Side-Chain Substitutions in a Minibinder Against the Potassium Transporter TrkA

The target sequence, from bacterial TrkA, is: MLIIGHDLLQDLDFHFFQENEIIQEDRIYCVFYDEKSISYLKAKHAQFAILVQNKDEIFLSNALQAKFLIFQDPKLAQFASKVAEFYIFDSKILMLANTLQNLEKFYKLKVDGIILKTKIHNLPKLYP

The starting binder, 69 residues long, is: NNRPDMRVDPATLNPAELPEWREYFQRQMQYYEGLLAWVNARGGASSELVRESIREQLRELDELEAAAQ

Predicted complex (target, then binder):
Amino acid sequence: MLIIGHDLLQDLDFHFFQENEIIQEDRIYCVFYDEKSISYLKAKHAQFAILVQNKDEIFLSNALQAKFLIFQDPKLAQFASKVAEFYIFDSKILMLANTLQNLEKFYKLKVDGIILKTKIHNLPKLYP
Amino acid sequence: NNRPDMRVDPATLNPAELPEWREYFQRQMQYYEGLLAWVNARGGASSELVRESIREQLRELDELEAAAQ
């Protein structure tokens, strides 16, 4: 599913989480699955998103109440979208995109939205 | 995909909406119950953080079920 103009994505401020960073209330912190970082973010009542790398992390991240699950692998995103629809996930499924061109390929994934890599401040150039 | 918001007070739903709400509620209950079992079977691979988060969700769902009476 493509979410063009989805209100949740229009004014959201995504930052890759830096260790010992002072949490700012209006940010959504992106992190790879790491329970130490997630515990810290939850203790600070921060909004956070998980950069998901495998199927187990889909379930673990939703269990930890991540606001977004972000995917680079379209096969994994498609699987997550099916699971999220069936089990009524609170977490939203986002596909990483380099551009907003050729949105047809994202329709087939039935994701809740797409996010440009450039919208995530300090996103590592390579992540696994 | 627009997923329904399962955290609404079921007493505010129209009677025609209740059967669909109960179906989605049961799926979400089944999900968290199965997820807790799966996490427990993993043993020490998952921290207590994950288990406590799942238990919190189950408690919230139990409260919604009680409110639907």

The site combines a nonpolar helical surface (target F59, L60, A63 and L64) with a neighboring stretch from target A84 to S91. The binder presents two helices and an N-terminal loop. All structures and outcomes here are computed predictions, untested by experiment. Each mutant is made from the best design so far, called the template.

Here L35→E + V50→E is examined. Predicted binding is greatly diminished, and no reliable pose emerges. In the template, L35 rests on target F59 and V50 on target L64. Placing carboxylates against these nonpolar groups probably costs hydration with nothing in return.

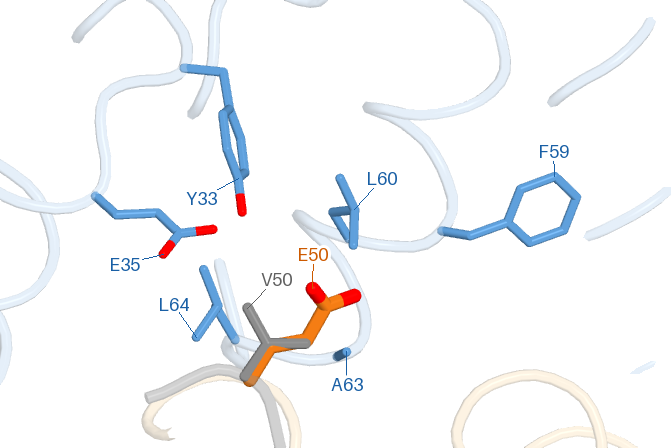
V50→E overlaid on the template's pose near target L60, A63 and L64, with the old side chain gray, the new orange and target residues blue. Throughout, dashed lines are the polar contacts of just the one model drawn; a bond that most other predictions lack is treated as absent in the text.

With N2→P + S53→T, the modelled complex seems more tightly bound. Position 2 makes no lasting contact either way. T53 still lies against target L64 but loses the serine's hydrogen bond to the target A63 backbone. Meanwhile, binder Y31 gains hydrogen bonds to the backbone of target F59 and A63, which may explain the improvement. This mutant becomes the template.

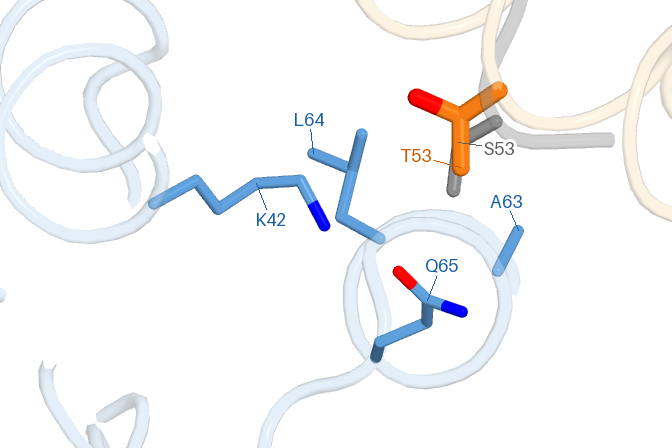
S53→T beside target A63, L64 and Q65.

The binder with R7→K + Q28→P + Y32→H is predicted to underperform the template. Q28 hydrogen bonds to the backbone of target Y87 and I88, whereas proline merely leans on I88 and may distort helix 1. H32 gives up the tyrosine's contact with target A63, and K7 loses a faint one with target D90.

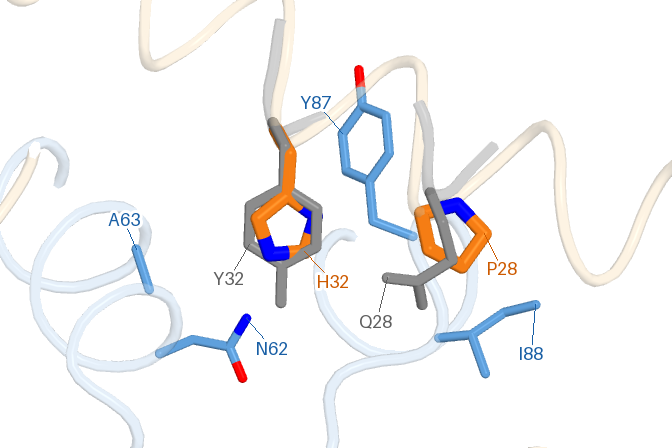
Q28→P and Y32→H near target A63, Y87 and I88.

If R42→P + S46→T + L49→F is made, binding is expected to be comparable. The original R42 and S46 only graze the target, so little is at stake. F49 retains the leucine's contacts with target I38, S39 and L64 and also reaches target K42, suggesting room for a larger nonpolar group. The template is retained.

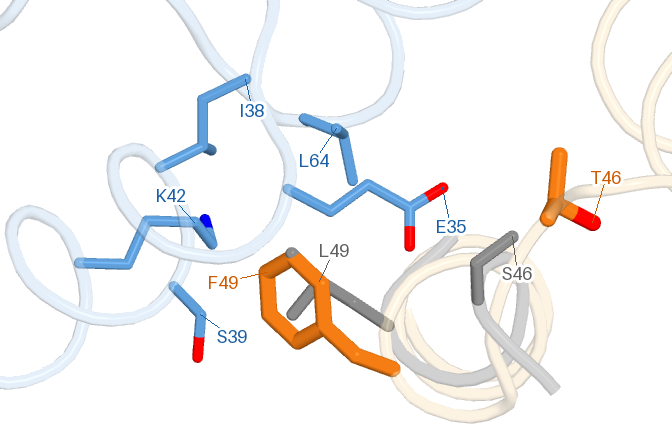
L49→F and S46→T near target E35, I38, S39 and L64.

Y31→R + R42→E, when compared with the template, produces much looser predicted binding and no dependable pose. Y31 sets its ring among target F59, Y87 and F89 while hydrogen bonding to target N62 and nearby backbone. A flexible, charged arginine probably cannot do both. R42 has only a marginal contact with target L60 to lose.

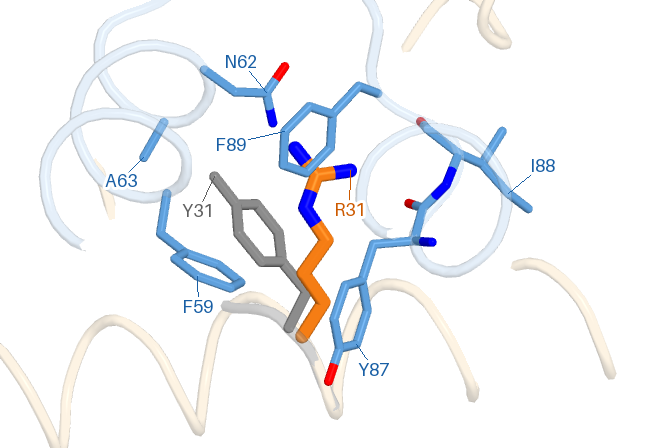
Y31→R overlaid on the template's pose among target F59, N62, Y87 and F89.

Here P4→V + Y24→M + W38→L is examined. Computed binding is diminished. M24 preserves the contact with target I88, which V4 also brushes. The clearest loss is at position 38, where tryptophan covers target D56 and L60 but the smaller leucine scarcely reaches D56.

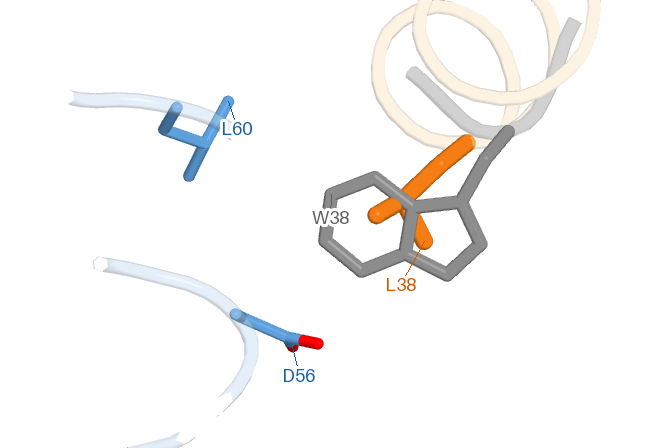
W38→L beside target D56 and L60.

With Y31→I + S47→R + T53→W, the complex seems far more loosely bound, and the prediction settles on no convincing pose. Isoleucine lacks both the ring and the hydroxyl of Y31. Tryptophan may also crowd target L64, while S47 has only a slight contact with target E35 to surrender.

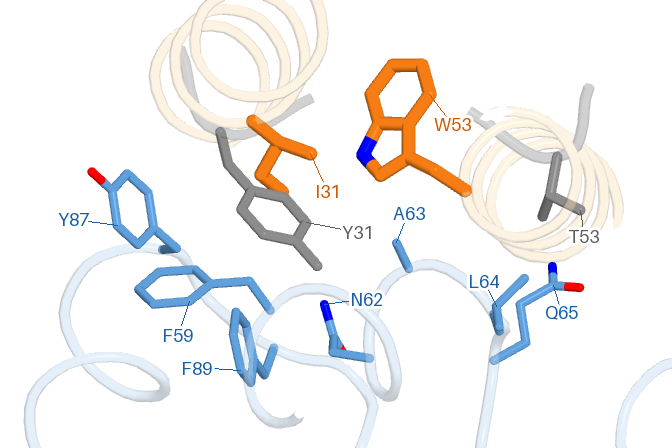
Y31→I and T53→W overlaid on the template's pose near target F59, L64 and Y87.

The binder with R3→Q + T53→L underperforms the template in the prediction. L53 meets target L64 as threonine does. Q3, however, abandons the arginine's packing against target I88 and F89 and its hydrogen bond to the F89 backbone, making this the likelier cause.

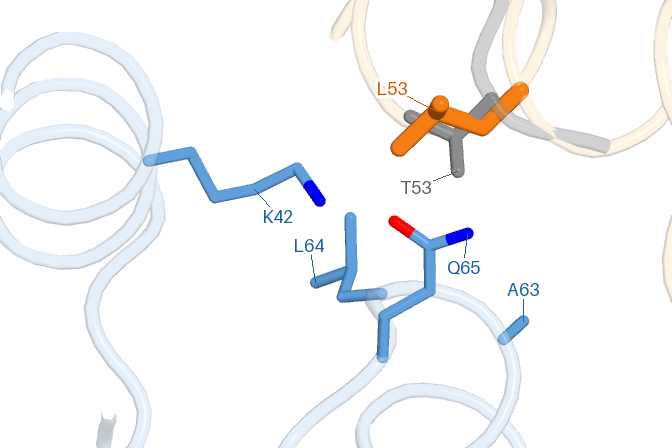
T53→L beside target A63, L64 and Q65.

If P4→E + Q28→L is made, binding is predicted to be much poorer. Leucine cannot reproduce the glutamine's hydrogen bonds to the backbone of target Y87 and I88, and binder Y31 also loses its bonds to target F59 and N62. E4, replacing a proline without steady contacts, only skims target K92. The amide of Q28 may help hold helix 1 in register.

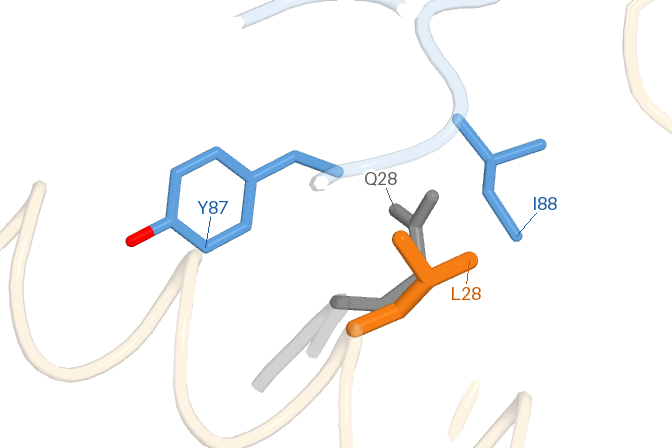
Q28→L beside target Y87 and I88.

Y24→W + Q30→R + L35→V, when compared with the template, produces tighter predicted binding. W24 stays on target I88, R30 extends the glutamine's contact with target Y87 to F86, and V35 keeps target F59 while releasing L60. Binder Y31 now also packs against target N62 and A63. Helix 1 may be better seated, though no single substitution can be credited. All three pass into the new template.

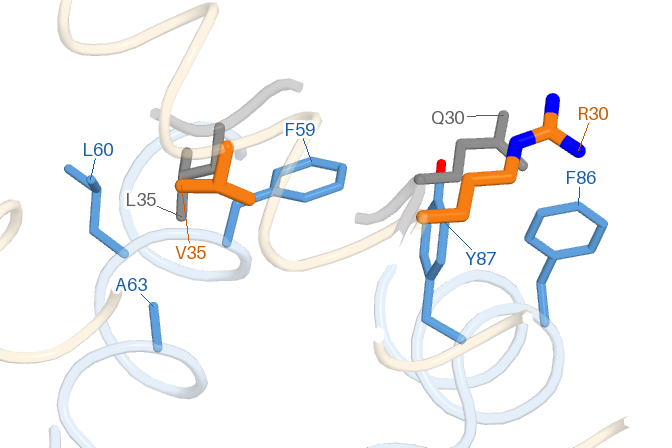
L35→V and Q30→R near target F59, L60, F86 and Y87.

Here R7→Y + W38→H + T53→Y is examined. Predicted binding is sharply diminished. Y7 forfeits the salt bridge to target D90, and H38 offers target D56 and L60 a smaller, more polar ring. Y53 adds packing on target K42 and a hydrogen bond to target Q65, so extra contacts do not guarantee a better design.

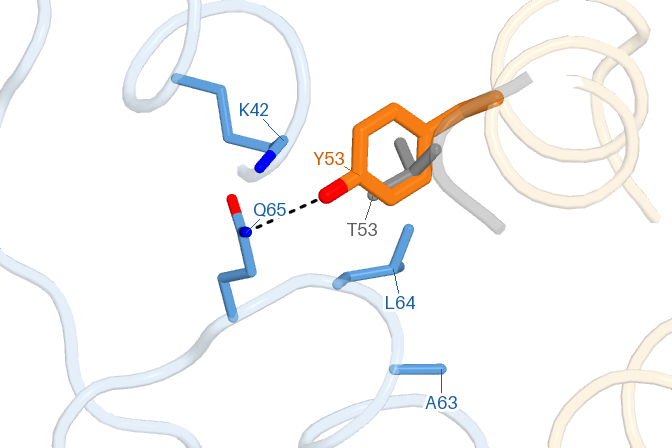
T53→Y among target K42, L64 and Q65.

With R7→K + R27→V + L49→N, the modelled complex seems much more loosely bound. Lysine keeps the charge but not the salt bridge to target D90. V27 touches target Y87 and I88, yet lacks the arginine's hydrogen bond to the target F86 backbone. Polar N49 withdraws from target I38 and L64. Any of these losses could contribute.

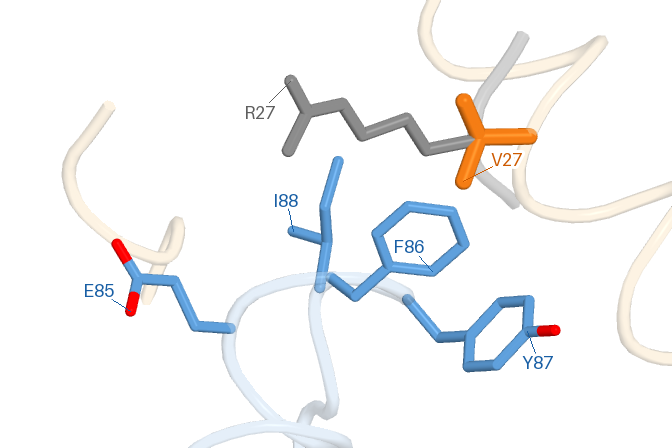
R27→V beside target F86, Y87 and I88.

The binder with N1→W + R3→V is expected to underperform the template. Position 1 has no steady contact before or after. R3 lies along target A84, E85 and I88, hydrogen bonds to the backbone of target F89 and S91, and forms a salt bridge with target D112. Short, uncharged valine does none of this, which probably accounts for the decline.

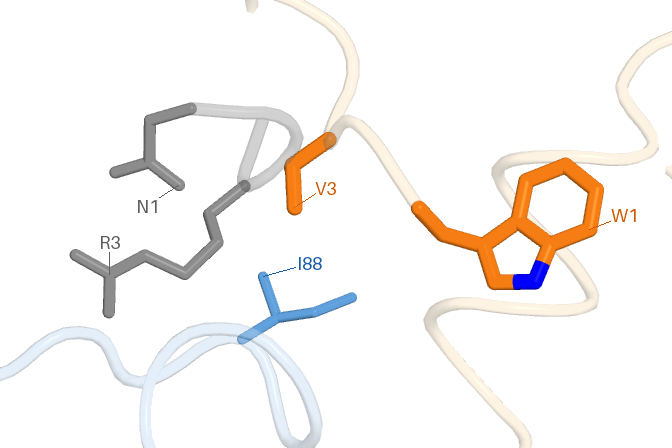
R3→V and N1→W near target I88, with the old binder overlaid on the new pose.

If F25→R + T53→S is made, predicted binding is comparable, and the template stands. Position 25 stays clear of the target. S53 keeps target L64 and trades packing on Q65 for a hydrogen bond to the A63 backbone. Either small hydroxyl side chain seems acceptable, which cautions against crediting threonine for the earlier gain.

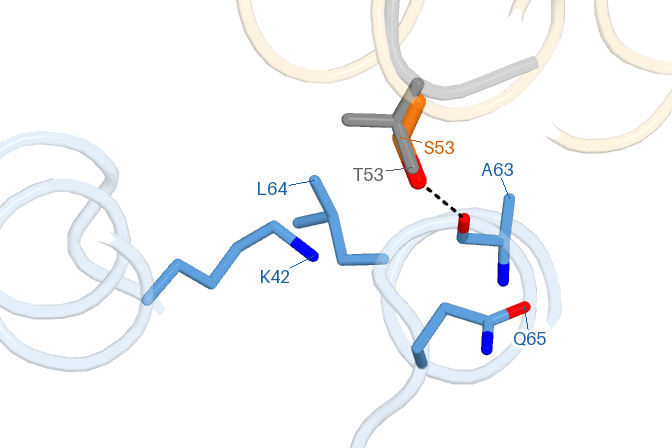
T53→S beside target A63, L64 and Q65.

A16→E + R30→Q, when compared with the template, produces equivalent computed binding and is not carried forward. Position 16 is outside the interface. Q30 keeps target Y87 and lets go of F86, so that added contact appears dispensable. The earlier improvement may owe more to W24 or V35.

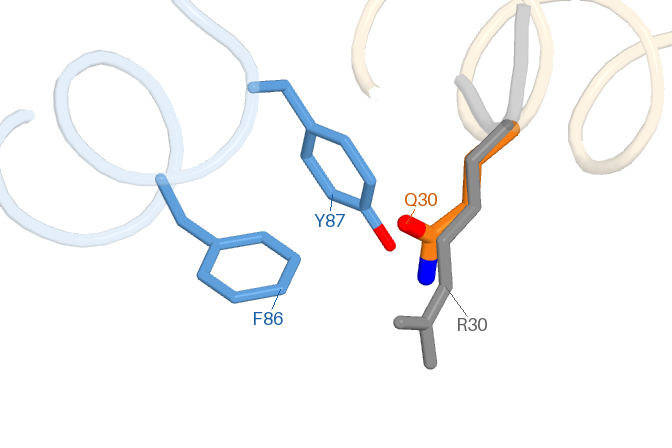
R30→Q beside target F86 and Y87.

Here R3→M + R27→T + Y31→M is examined. Predicted binding is greatly diminished. M3 loses the arginine's network and barely reaches target D90, T27 lacks the bond to the target F86 backbone, and M31 retains only packing on target Y87. Each replacement removes hydrogen bonding, which the remaining nonpolar contact apparently cannot offset.

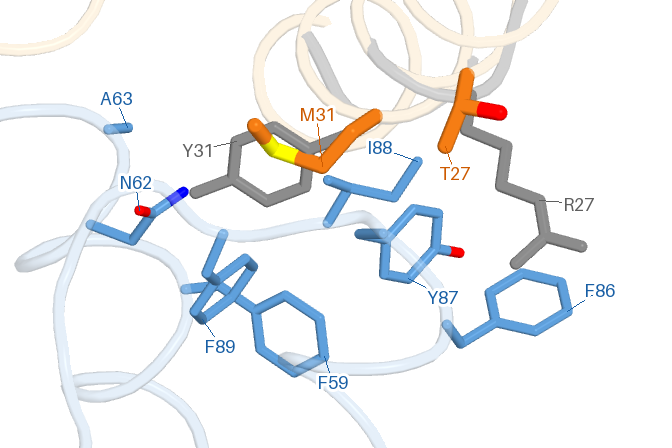
Y31→M and R27→T near target F59, N62, F86 and Y87.

With Y31→L + S47→P, the complex seems far more loosely bound, with no credible predicted pose. Leucine is nonpolar but cannot supply the tyrosine's hydrogen bonds. Proline removes both the hydroxyl and the backbone NH through which S47 bonds to target E35.

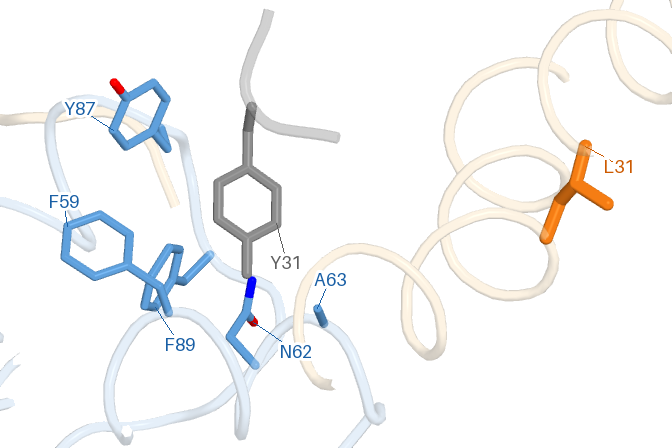
Y31→L overlaid on the template's pose among target F59, N62, Y87 and F89.

The binder with P2→N + W24→R + T53→D is predicted to underperform the template. N2 loses the proline's contact with target E85, and R24 still meets target I88, though without a broad ring. D53 gains a salt bridge to target K42, but placing a charge beside target L64 may cancel that benefit.

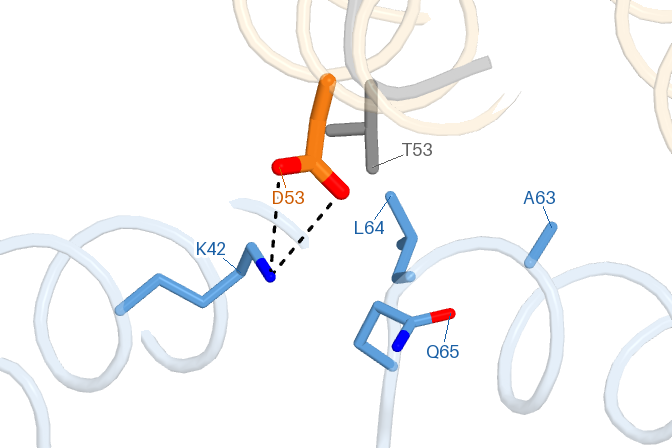
T53→D near target K42, L64 and Q65.

If V39→F + L49→A + I54→F is made, binding is expected to be much poorer. The phenylalanines enlarge their contacts, F39 with target E35 and L60, and F54 with target A63 and L64. Alanine, however, vacates target I38, S39 and L64, and binder Q28 loses its bond to the target I88 backbone. The missing leucine, the added bulk or both may unsettle the helices.

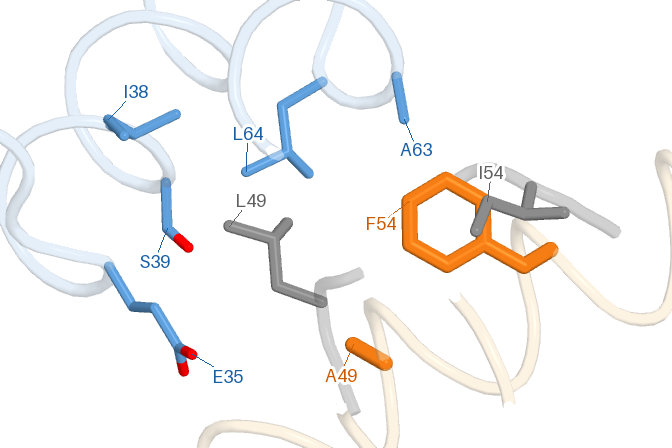
L49→A and I54→F near target I38, S39, A63 and L64.

The best design overall carries N2→P + Y24→W + Q30→R + L35→V + S53→T. Its predicted interface is confident, and it is computed to bind better than the starting design.

Its sequence is: NPRPDMRVDPATLNPAELPEWREWFQRQMRYYEGVLAWVNARGGASSELVRETIREQLRELDELEAAAQ

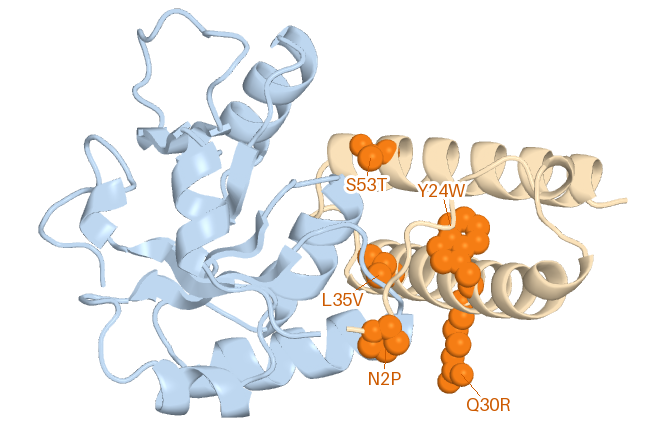
The final complex, with the target pale blue, the binder pale orange and side chains that differ from the start as orange spheres.

The predictions favor a binder that combines nonpolar packing with hydrogen bonds to the target's exposed backbone. Tyrosine at binder position 31 appears central, since it fits among target F59, N62, A63, Y87 and F89, and every mutant replacing it fares far worse. Binder R3, R27 and Q28 supply long polar side chains to the backbone from target F86 to S91, while R3 and R7 pair with target D112 and D90.

Around this center, the favored binder has large aromatics at positions 24 and 38, aliphatic residues at 35, 50 and 54, leucine or phenylalanine at 49, and serine or threonine at 53. Binder positions 16, 25, 30, 42 and 46 appear more tolerant. The changes to avoid are charge against the target's F59 to L64 surface, smaller or polar residues at binder positions 38 and 49, and nonpolar replacements for the hydrogen-bonding side chains. Because the substitutions come in groups, each of these preferences remains an inference.